# A nanobody against acyl carrier protein

The target is an acyl carrier protein, one of the small proteins that ferry acyl chains between enzymes.

Target sequence: MPNPEPPDSAPPLDPALVAIVVEVAGAPPGWARHVTPDARLDGDLLLDEVELAVLAERLRERFGPAVDLAGLRAGLGLAALEALTVADLQRLLPEEGAR

The site spans loops and helices, mixing nonpolar patches with charged side chains, mostly acidic. The binder is a nanobody that meets it with three loops, CDR1, CDR2 and CDR3.

Starting binder: ELQLVESGGGLVQAGGSLTVSCAASGDLLNIFAMGWSRQAPGKERELVAEISNAGTKIYADTVKGRFTISRDNAKNTLYLQMNSLKPEDTAMYYCAALQKVNYVWIDHWGQGTQVTVSG

Here is the predicted structure of the unmutated complex.
């Protein structure tokens, strides 16, 4: 059985976003290969509420105050929170790729 | 505490097949990934295959197409089906799991099972 490929519509991930997710997870080498657009923050990457709060602050620091993961999360019910993916984080970022 | 016990190693002729198993017990919560690594005498341990909690499988290039990793969640058992075995596959095969416990990532390793491929 061939490996499933990512969905055709998944945009490539900003390397700066991936680096921040890896830092927040505090995970060993190789963990980063599992940071794919479809990966769920909670169920797949095992990030909890404390880590997601840190992630929100790091994204705001790196990409500017318009990146508001905390605001996004505050507006979601539990099921939608559990369904958030790395691609959803990517959609919050400025289109130009901030430094 | 998570415990991993390998079995199924042995002597097999080149071109043959063998399945090794890893039974997981104890604390099974928040296992991110499980996998197989191997170490031959005089060599560094190398990743052979890995399966994540999402079901994504990763293989070393040297085993792609010959080895298949799988997991039976009902039995909490990880398998490595090895086909078309070569003498260079001879190694101690270790089961490993990466688990997250209260913000801490813990690598768990079994004691290993020897696979010996005779030419």
């Amino acid at each position: 059985m061939p490996n499933p490929e990512p969905p055709d519509s998944a945009p490539p991930l900003d390397p700066a976003l991936v680096a921040i997710v890896v830092e927040v997870a505090g995970a060993p080498p190789g963990w980063a290969r599992h940071v794919t657009p479809d990966a769920r923050l909670d169920g797949d990457l095992l990030l909890d509420e404390v880590e997601l709060a840190v992630l929100a602050e790091r994204l705001r620091e790196r990409f500017g105050p318009a990146v508001d993961l905390a605001g996004l999360r505050a507006g979601l019910g539990l099921a939608a929170l559990e369904a958030l993916t790395v691609a959803d984080l990517q959609r919050l970022l400025p289109e130009e790729g901030a430094r | 505490e998570l415990q991993l016990v390998e079995s199924g190693g042995g002597l097999v002729q080149a071109g043959g097949s063998l399945t090794v198993s890893c039974a997981a017990s104890g604390d099974l919560l928040n296992i991110f990934a499980m996998g197989w690594s191997r170490q031959a005498p005089g060599k560094e341990r190398e990743l052979v295959a890995e399966i994540s909690n999402a079901g994504t499988k990763i293989y070393a290039d040297t085993v792609k197409g010959r080895f298949t990793i799988s997991r039976d969640n009902a039995k909490n058992t990880l398998y490595l089906q090895m086909n078309s075995l070569k003498p260079e596959d001879t190694a101690m095969y270790y089961c490993a799991a990466l688990q997250k416990v209260n913000y801490v990532w813990i690598d768990h390793w079994g004691q290993g099972t020897q696979v010996t491929v005779s030419g």

Numbering is sequential along each chain and follows no antibody scheme. Every structure and binding effect here is computed, not measured. Each candidate is built from the best design so far and compared with it, and only improvements are carried forward.

## CDR1 and CDR3 around target Leu46

Do F32V and W105V help or harm binding?

Prediction: They harm it. Binder Phe32 rests against target Trp31, His34, Leu45 and Leu46, whereas valine reaches only Leu46. Binder Val105 loses target Trp31 and moves its hydrogen bond from Ala25 to Gly26. Valines are probably too small to cover this largely nonpolar surface.

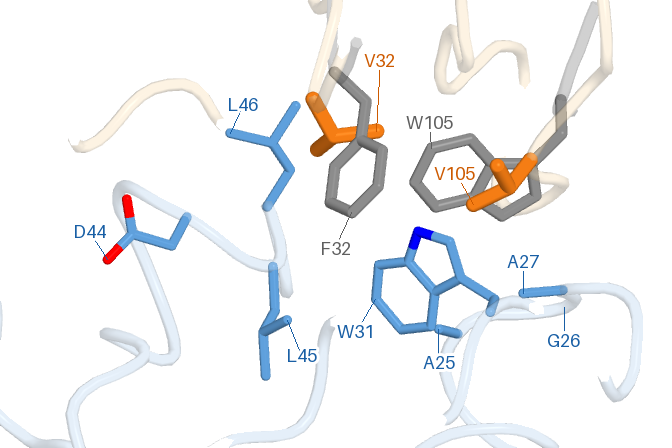
F32V and W105V near target Ala27, Trp31 and Leu46, with old side chains gray, new ones orange and target residues blue. In every panel, a dashed line is a polar contact in that particular model; only those that persist from model to model count as bonds in the text.

What is the verdict on N30M with K100N?

Prediction: Unfavourable; binding falls. Binder Asn30 only grazes target Leu46, but Lys100 hydrogen-bonds to that residue's backbone and forms a salt bridge with target Glu51. The candidate cannot be placed reliably, so the lost charge is only a plausible cause.

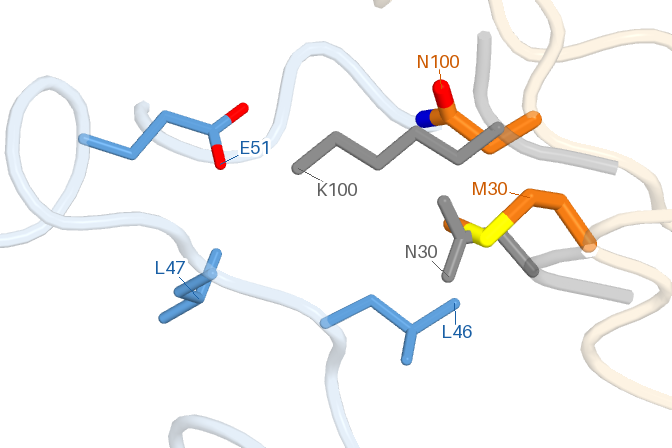
N30M and K100N near target Leu46 and Glu51.

With N30W and A33Y, would the binder hold on more firmly?

Prediction: Yes, more firmly. Binder Trp30 now lies against target Leu46, and Tyr33 reaches target His34, where alanine has no steady contact. Either ring may help by burying more surface. Both mutations are carried forward.

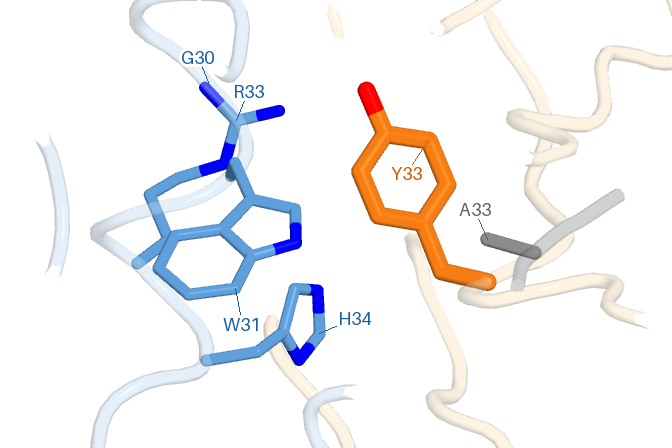
A33Y near target Arg33 and His34.

## The target's acidic stretch, Asp44 to Glu51

Does the candidate with A54V and L98A bind more tightly or more loosely?

Prediction: Far more loosely. Binder Ala54 sits against target Asp44, and Leu98 against target Pro28. Valine may crowd one contact while alanine empties the other, though no dependable structure shows this.

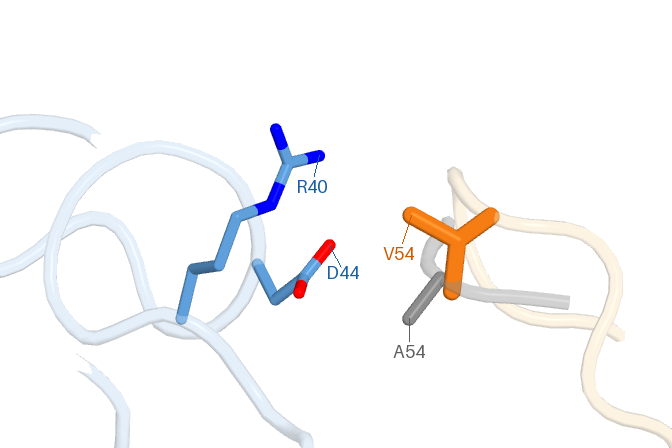
A54V near target Arg40 and Asp44.

Do A54K and W105V help or harm?

Prediction: They harm binding greatly. Lysine might seem suited to target Asp44, but the binder also surrenders Trp105, which covers target Ala27, Pro28, Trp31 and Leu46. The complex is too uncertain to apportion blame.

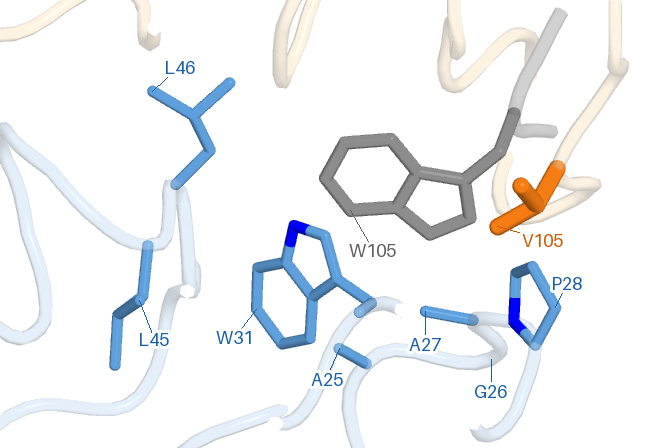
W105V near target Pro28, Trp31 and Leu46.

What verdict do W30N and Y103R earn?

Prediction: Neutral; binding is flat. Binder Asn30 only brushes target Leu46. Binder Arg103 replaces tyrosine's hydrogen bond to target Asp48 with a salt bridge and also touches target Val50. The effects may cancel, or both may be small.

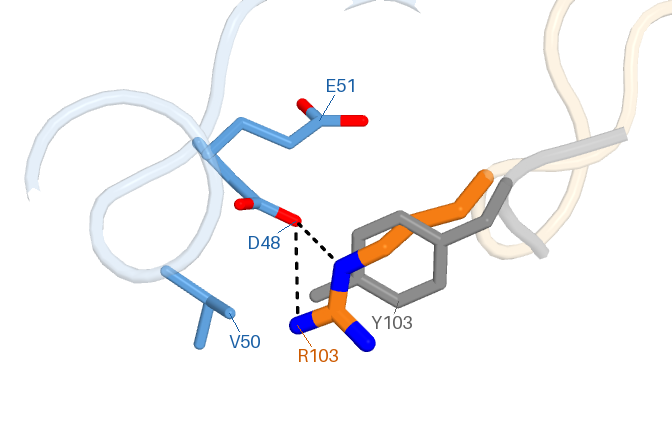
Y103R near target Asp48, Val50 and Glu51.

Would pairing Y103R with Y33K give a firmer hold?

Prediction: No, a weaker one. Binder Arg103 makes the same salt bridge, but Lys33 loses the ring's contact with target His34. Set beside the previous candidate, this suggests that Tyr33 matters.

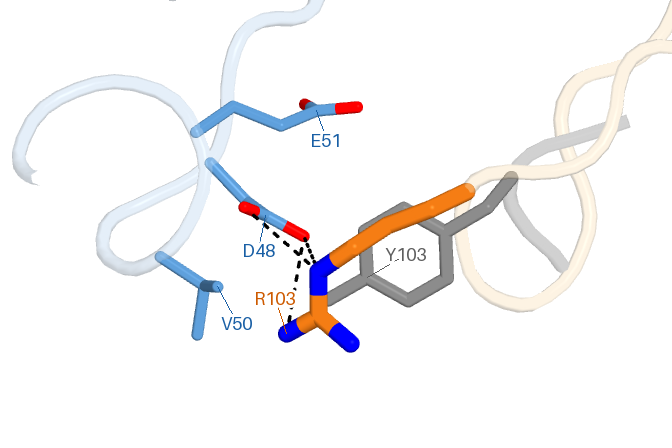
Y103R beside target Asp48 and Glu51.

## CDR1 and CDR2 around target His34

Do W30M and I58N tighten or loosen binding?

Prediction: Neither; it stays about the same. Binder Met30 keeps the nonpolar contact with target Leu46. Binder Asn58 gives up most of isoleucine's contact with target Arg33 and His34, apparently at little net cost.

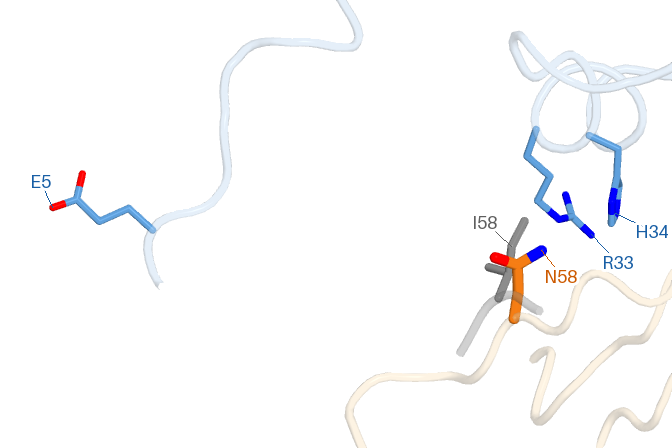
I58N near target Arg33 and His34.

Do E50I and N53Q help or harm?

Prediction: They harm binding severely. Binder Glu50 forms a salt bridge with target Arg33 and a hydrogen bond with His34, and isoleucine can make neither. Glutamine may also overshoot binder Asn53's bond to the backbone of target Asp44. No reliable complex emerges to test either idea.

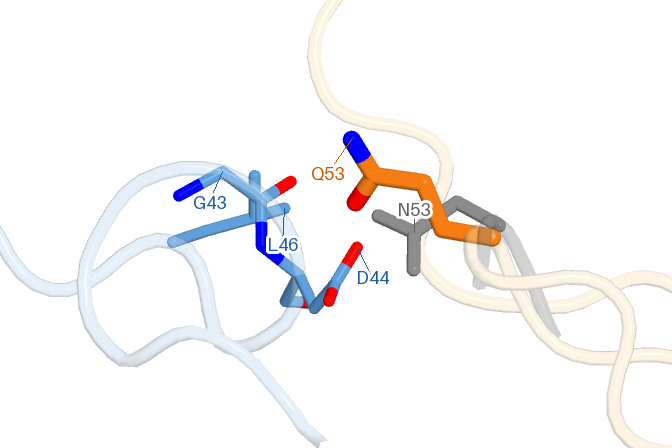
N53Q laid onto the earlier design's pose, near target Gly43 and Asp44.

How would you judge L29F with Y33A?

Prediction: Unfavourable; binding drops. Binder position 29 makes no steady contact either way, while Ala33 scarcely reaches target His34. Binder Trp30's contact and Asn53's hydrogen bond also disappear, perhaps because the loops resettle.

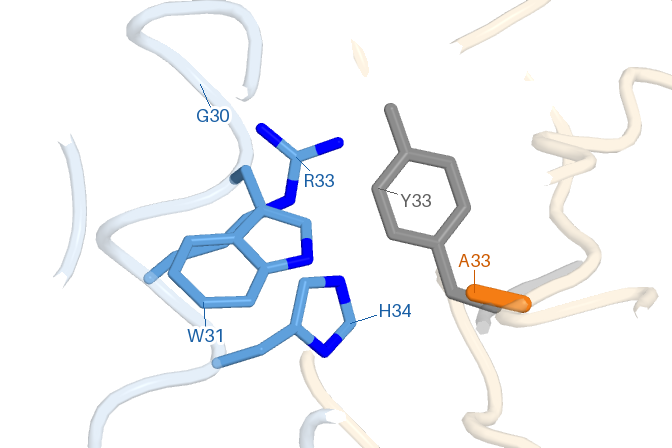
Y33A near target Arg33 and His34.

With W30M and A54H, would the hold be firmer?

Prediction: Yes, firmer. Binder Ala54 touches only target Asp44; histidine adds Ala39 and His34, hydrogen-bonding to the latter's backbone. Binder Thr56 also gains a bond to target His34. Binder Met30 keeps target Leu46, although Phe32 loses it. The new contacts suggest a larger role for His54, but it is not tested alone. Both mutations are carried forward.

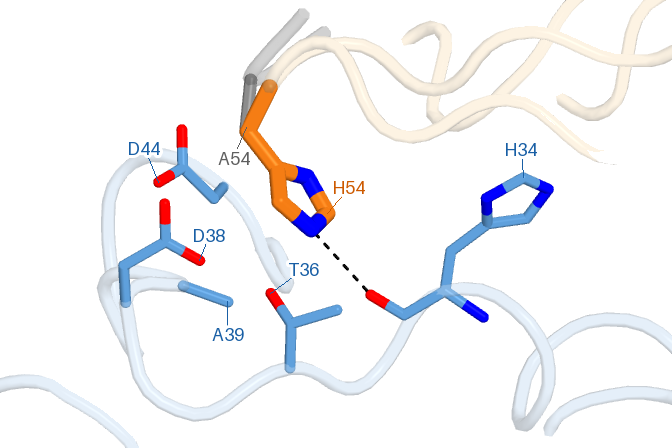
A54H near target His34, Ala39 and Asp44.

Does the candidate with N53K and T56K bind more tightly or more loosely?

Prediction: Much more loosely. Binder Lys56 gains a salt bridge with target Asp38, but Lys53 leaves target Asp44, and binder positions 54 and 56 lose their hydrogen bonds to target His34. A new charge pair seems a poor exchange for that network.

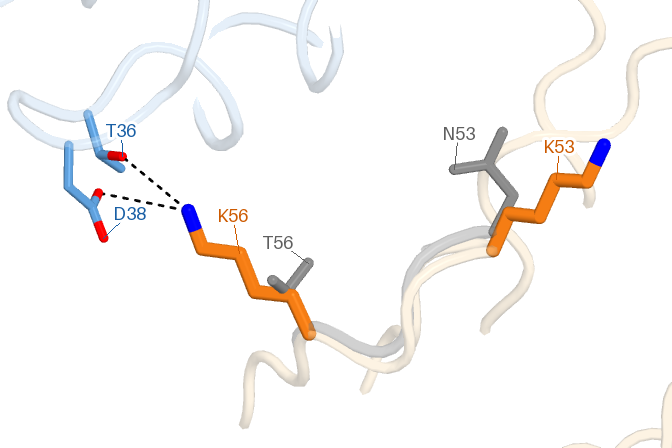
N53K and T56K near target Thr36 and Asp38, with the old binder laid onto the new pose.

Do Y33H and H54D help or harm?

Prediction: They harm binding greatly. Binder His33 only skims the target, and Asp54 trades histidine's contacts for a negative charge beside target Asp44. Repulsion probably compounds the lost packing.

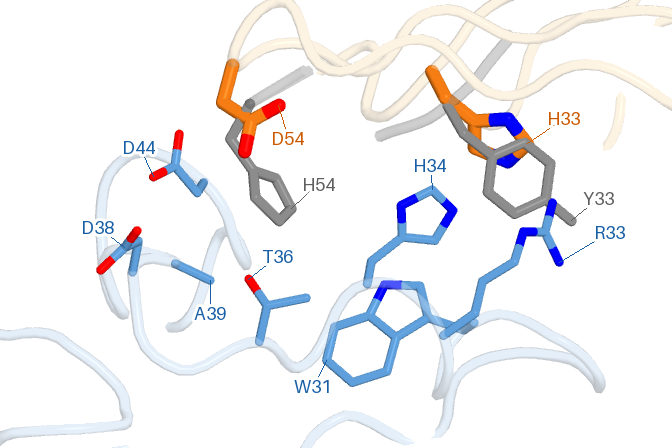
Y33H and H54D near target His34 and Asp44.

## Across the three binder loops

What is the verdict on F32N with T56H?

Prediction: Very unfavourable; binding falls sharply. Binder Asn32 touches target Leu46 but abandons Trp31, His34, Asp44 and Leu45. The binder shifts, and its His56 lacks threonine's bond to target His34. Losing the phenyl ring may unseat the interface.

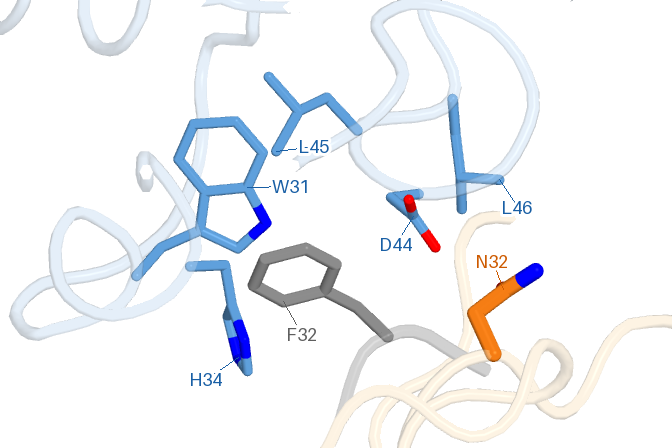
F32N near target Trp31, His34 and Leu45.

Would H54A and Y103G give a firmer hold?

Prediction: No, a far weaker one. Binder Ala54 retains only target Asp44, and Gly103 loses target Asp48 and Glu51. Two separate patches thin out, and either could account for the drop.

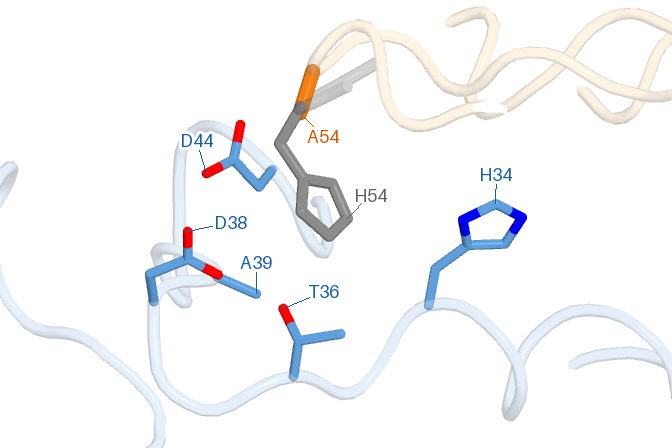
H54A near target His34, Ala39 and Asp44.

Is binding tighter or looser with F32Y and E50L?

Prediction: Far looser. Leucine cannot reproduce binder Glu50's bonds to target Arg33 and His34, and an added hydroxyl may fit poorly beside target Trp31 and Leu45. Without a trustworthy structure, both explanations remain inferences.

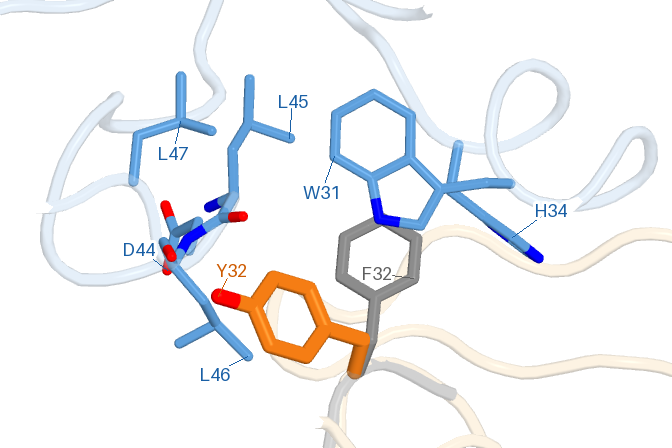
F32Y laid onto the earlier design's pose, near target Trp31 and Leu45.

Do T56H and V101I help or harm?

Prediction: They help. Like threonine, binder His56 bonds to target His34 and rests on Thr36, while binder position 101 still has no steady contact. The contacts do not explain the gain, though it suggests that F32N drives the earlier loss with T56H. Both mutations are carried forward.

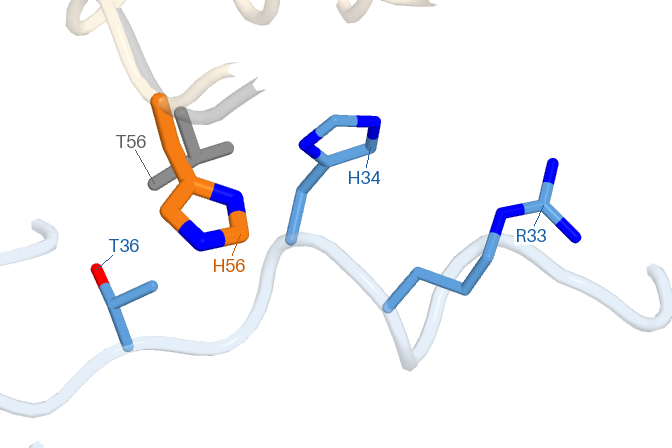
T56H near target His34 and Thr36.

What verdict would you give E50G with S52F?

Prediction: Strongly unfavourable; binding drops steeply. Glycine removes the salt bridge to target Arg33, and phenylalanine may be too bulky where binder Ser52 meets target His34. The candidate's placement is uncertain.

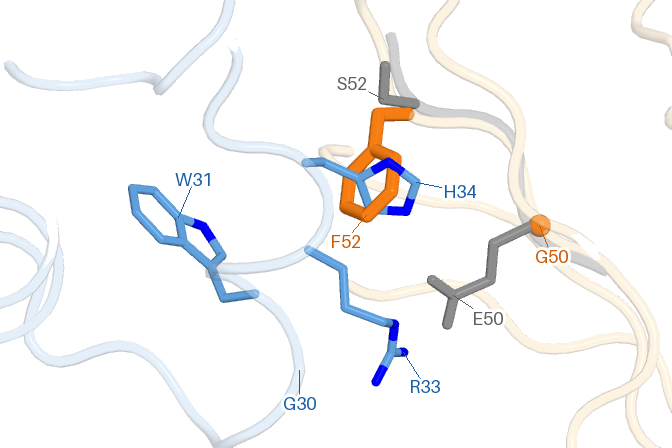
E50G and S52F laid onto the earlier design's pose, near target Arg33 and His34.

With L28I and Y103R, would the binder hold on more firmly?

Prediction: No, far less firmly. Binder Arg103 again pairs with target Asp48, and binder position 28 has no steady contact before or after. Elsewhere, binder His54 loses its bonds to target His34 and Thr36, and Phe32 leaves target Asp44. Isoleucine may reshape CDR1, or arginine may suit this design less well.

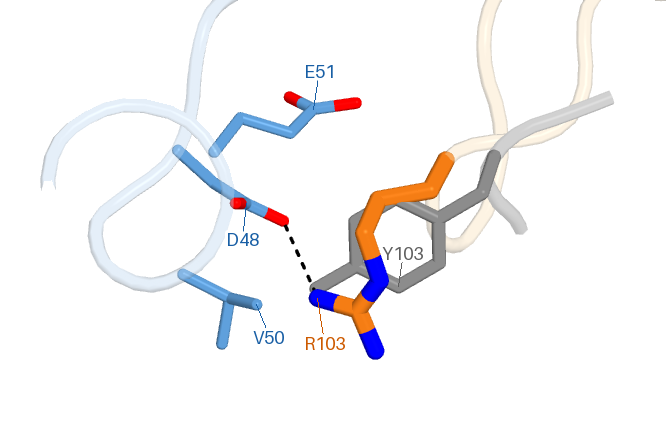
Y103R with target Asp48, Val50 and Glu51.

## The whole interface

The best design overall carries N30M, A33Y, A54H, T56H and V101I. It is predicted to bind far better than the start, with a confidently modelled interface.

Final binder: ELQLVESGGGLVQAGGSLTVSCAASGDLLMIFYMGWSRQAPGKERELVAEISNHGHKIYADTVKGRFTISRDNAKNTLYLQMNSLKPEDTAMYYCAALQKINYVWIDHWGQGTQVTVSG

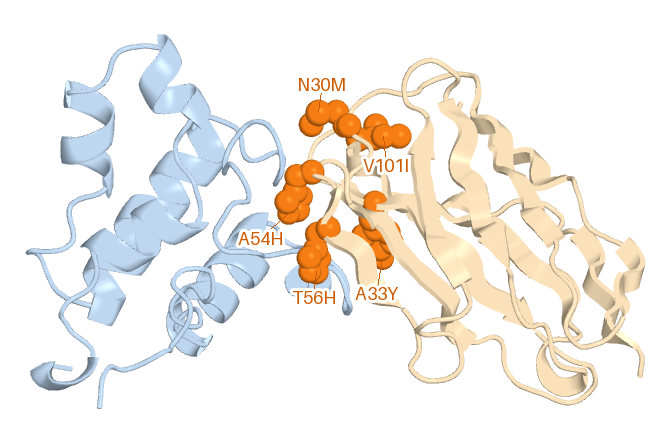
The final complex, with the target pale blue, the binder pale orange and side chains that differ from the start as orange spheres.

The predictions favour a binder that surrounds target His34, using aromatic Phe32 and Tyr33, small Ser52, and hydrogen-bonding His54 and His56. Acidic Glu50 completes this group and pairs with target Arg33; every candidate replacing it fares far worse. Short, polar Asn53 suits the backbone of target Asp44.

Elsewhere they favour large nonpolar side chains, with binder Leu98 and Trp105 over target Pro28, and methionine or tryptophan at position 30 against target Leu46. Binder Lys100 and Tyr103 supply a positive charge and a hydrogen bond for target Glu51 and Asp48.

Because the mutations come in pairs, these individual roles are inferred. The predictions argue against shrinking the rings at binder positions 32, 33 and 105, placing an acid beside target Asp44, or gaining a salt bridge at the cost of the hydrogen bonds around target His34.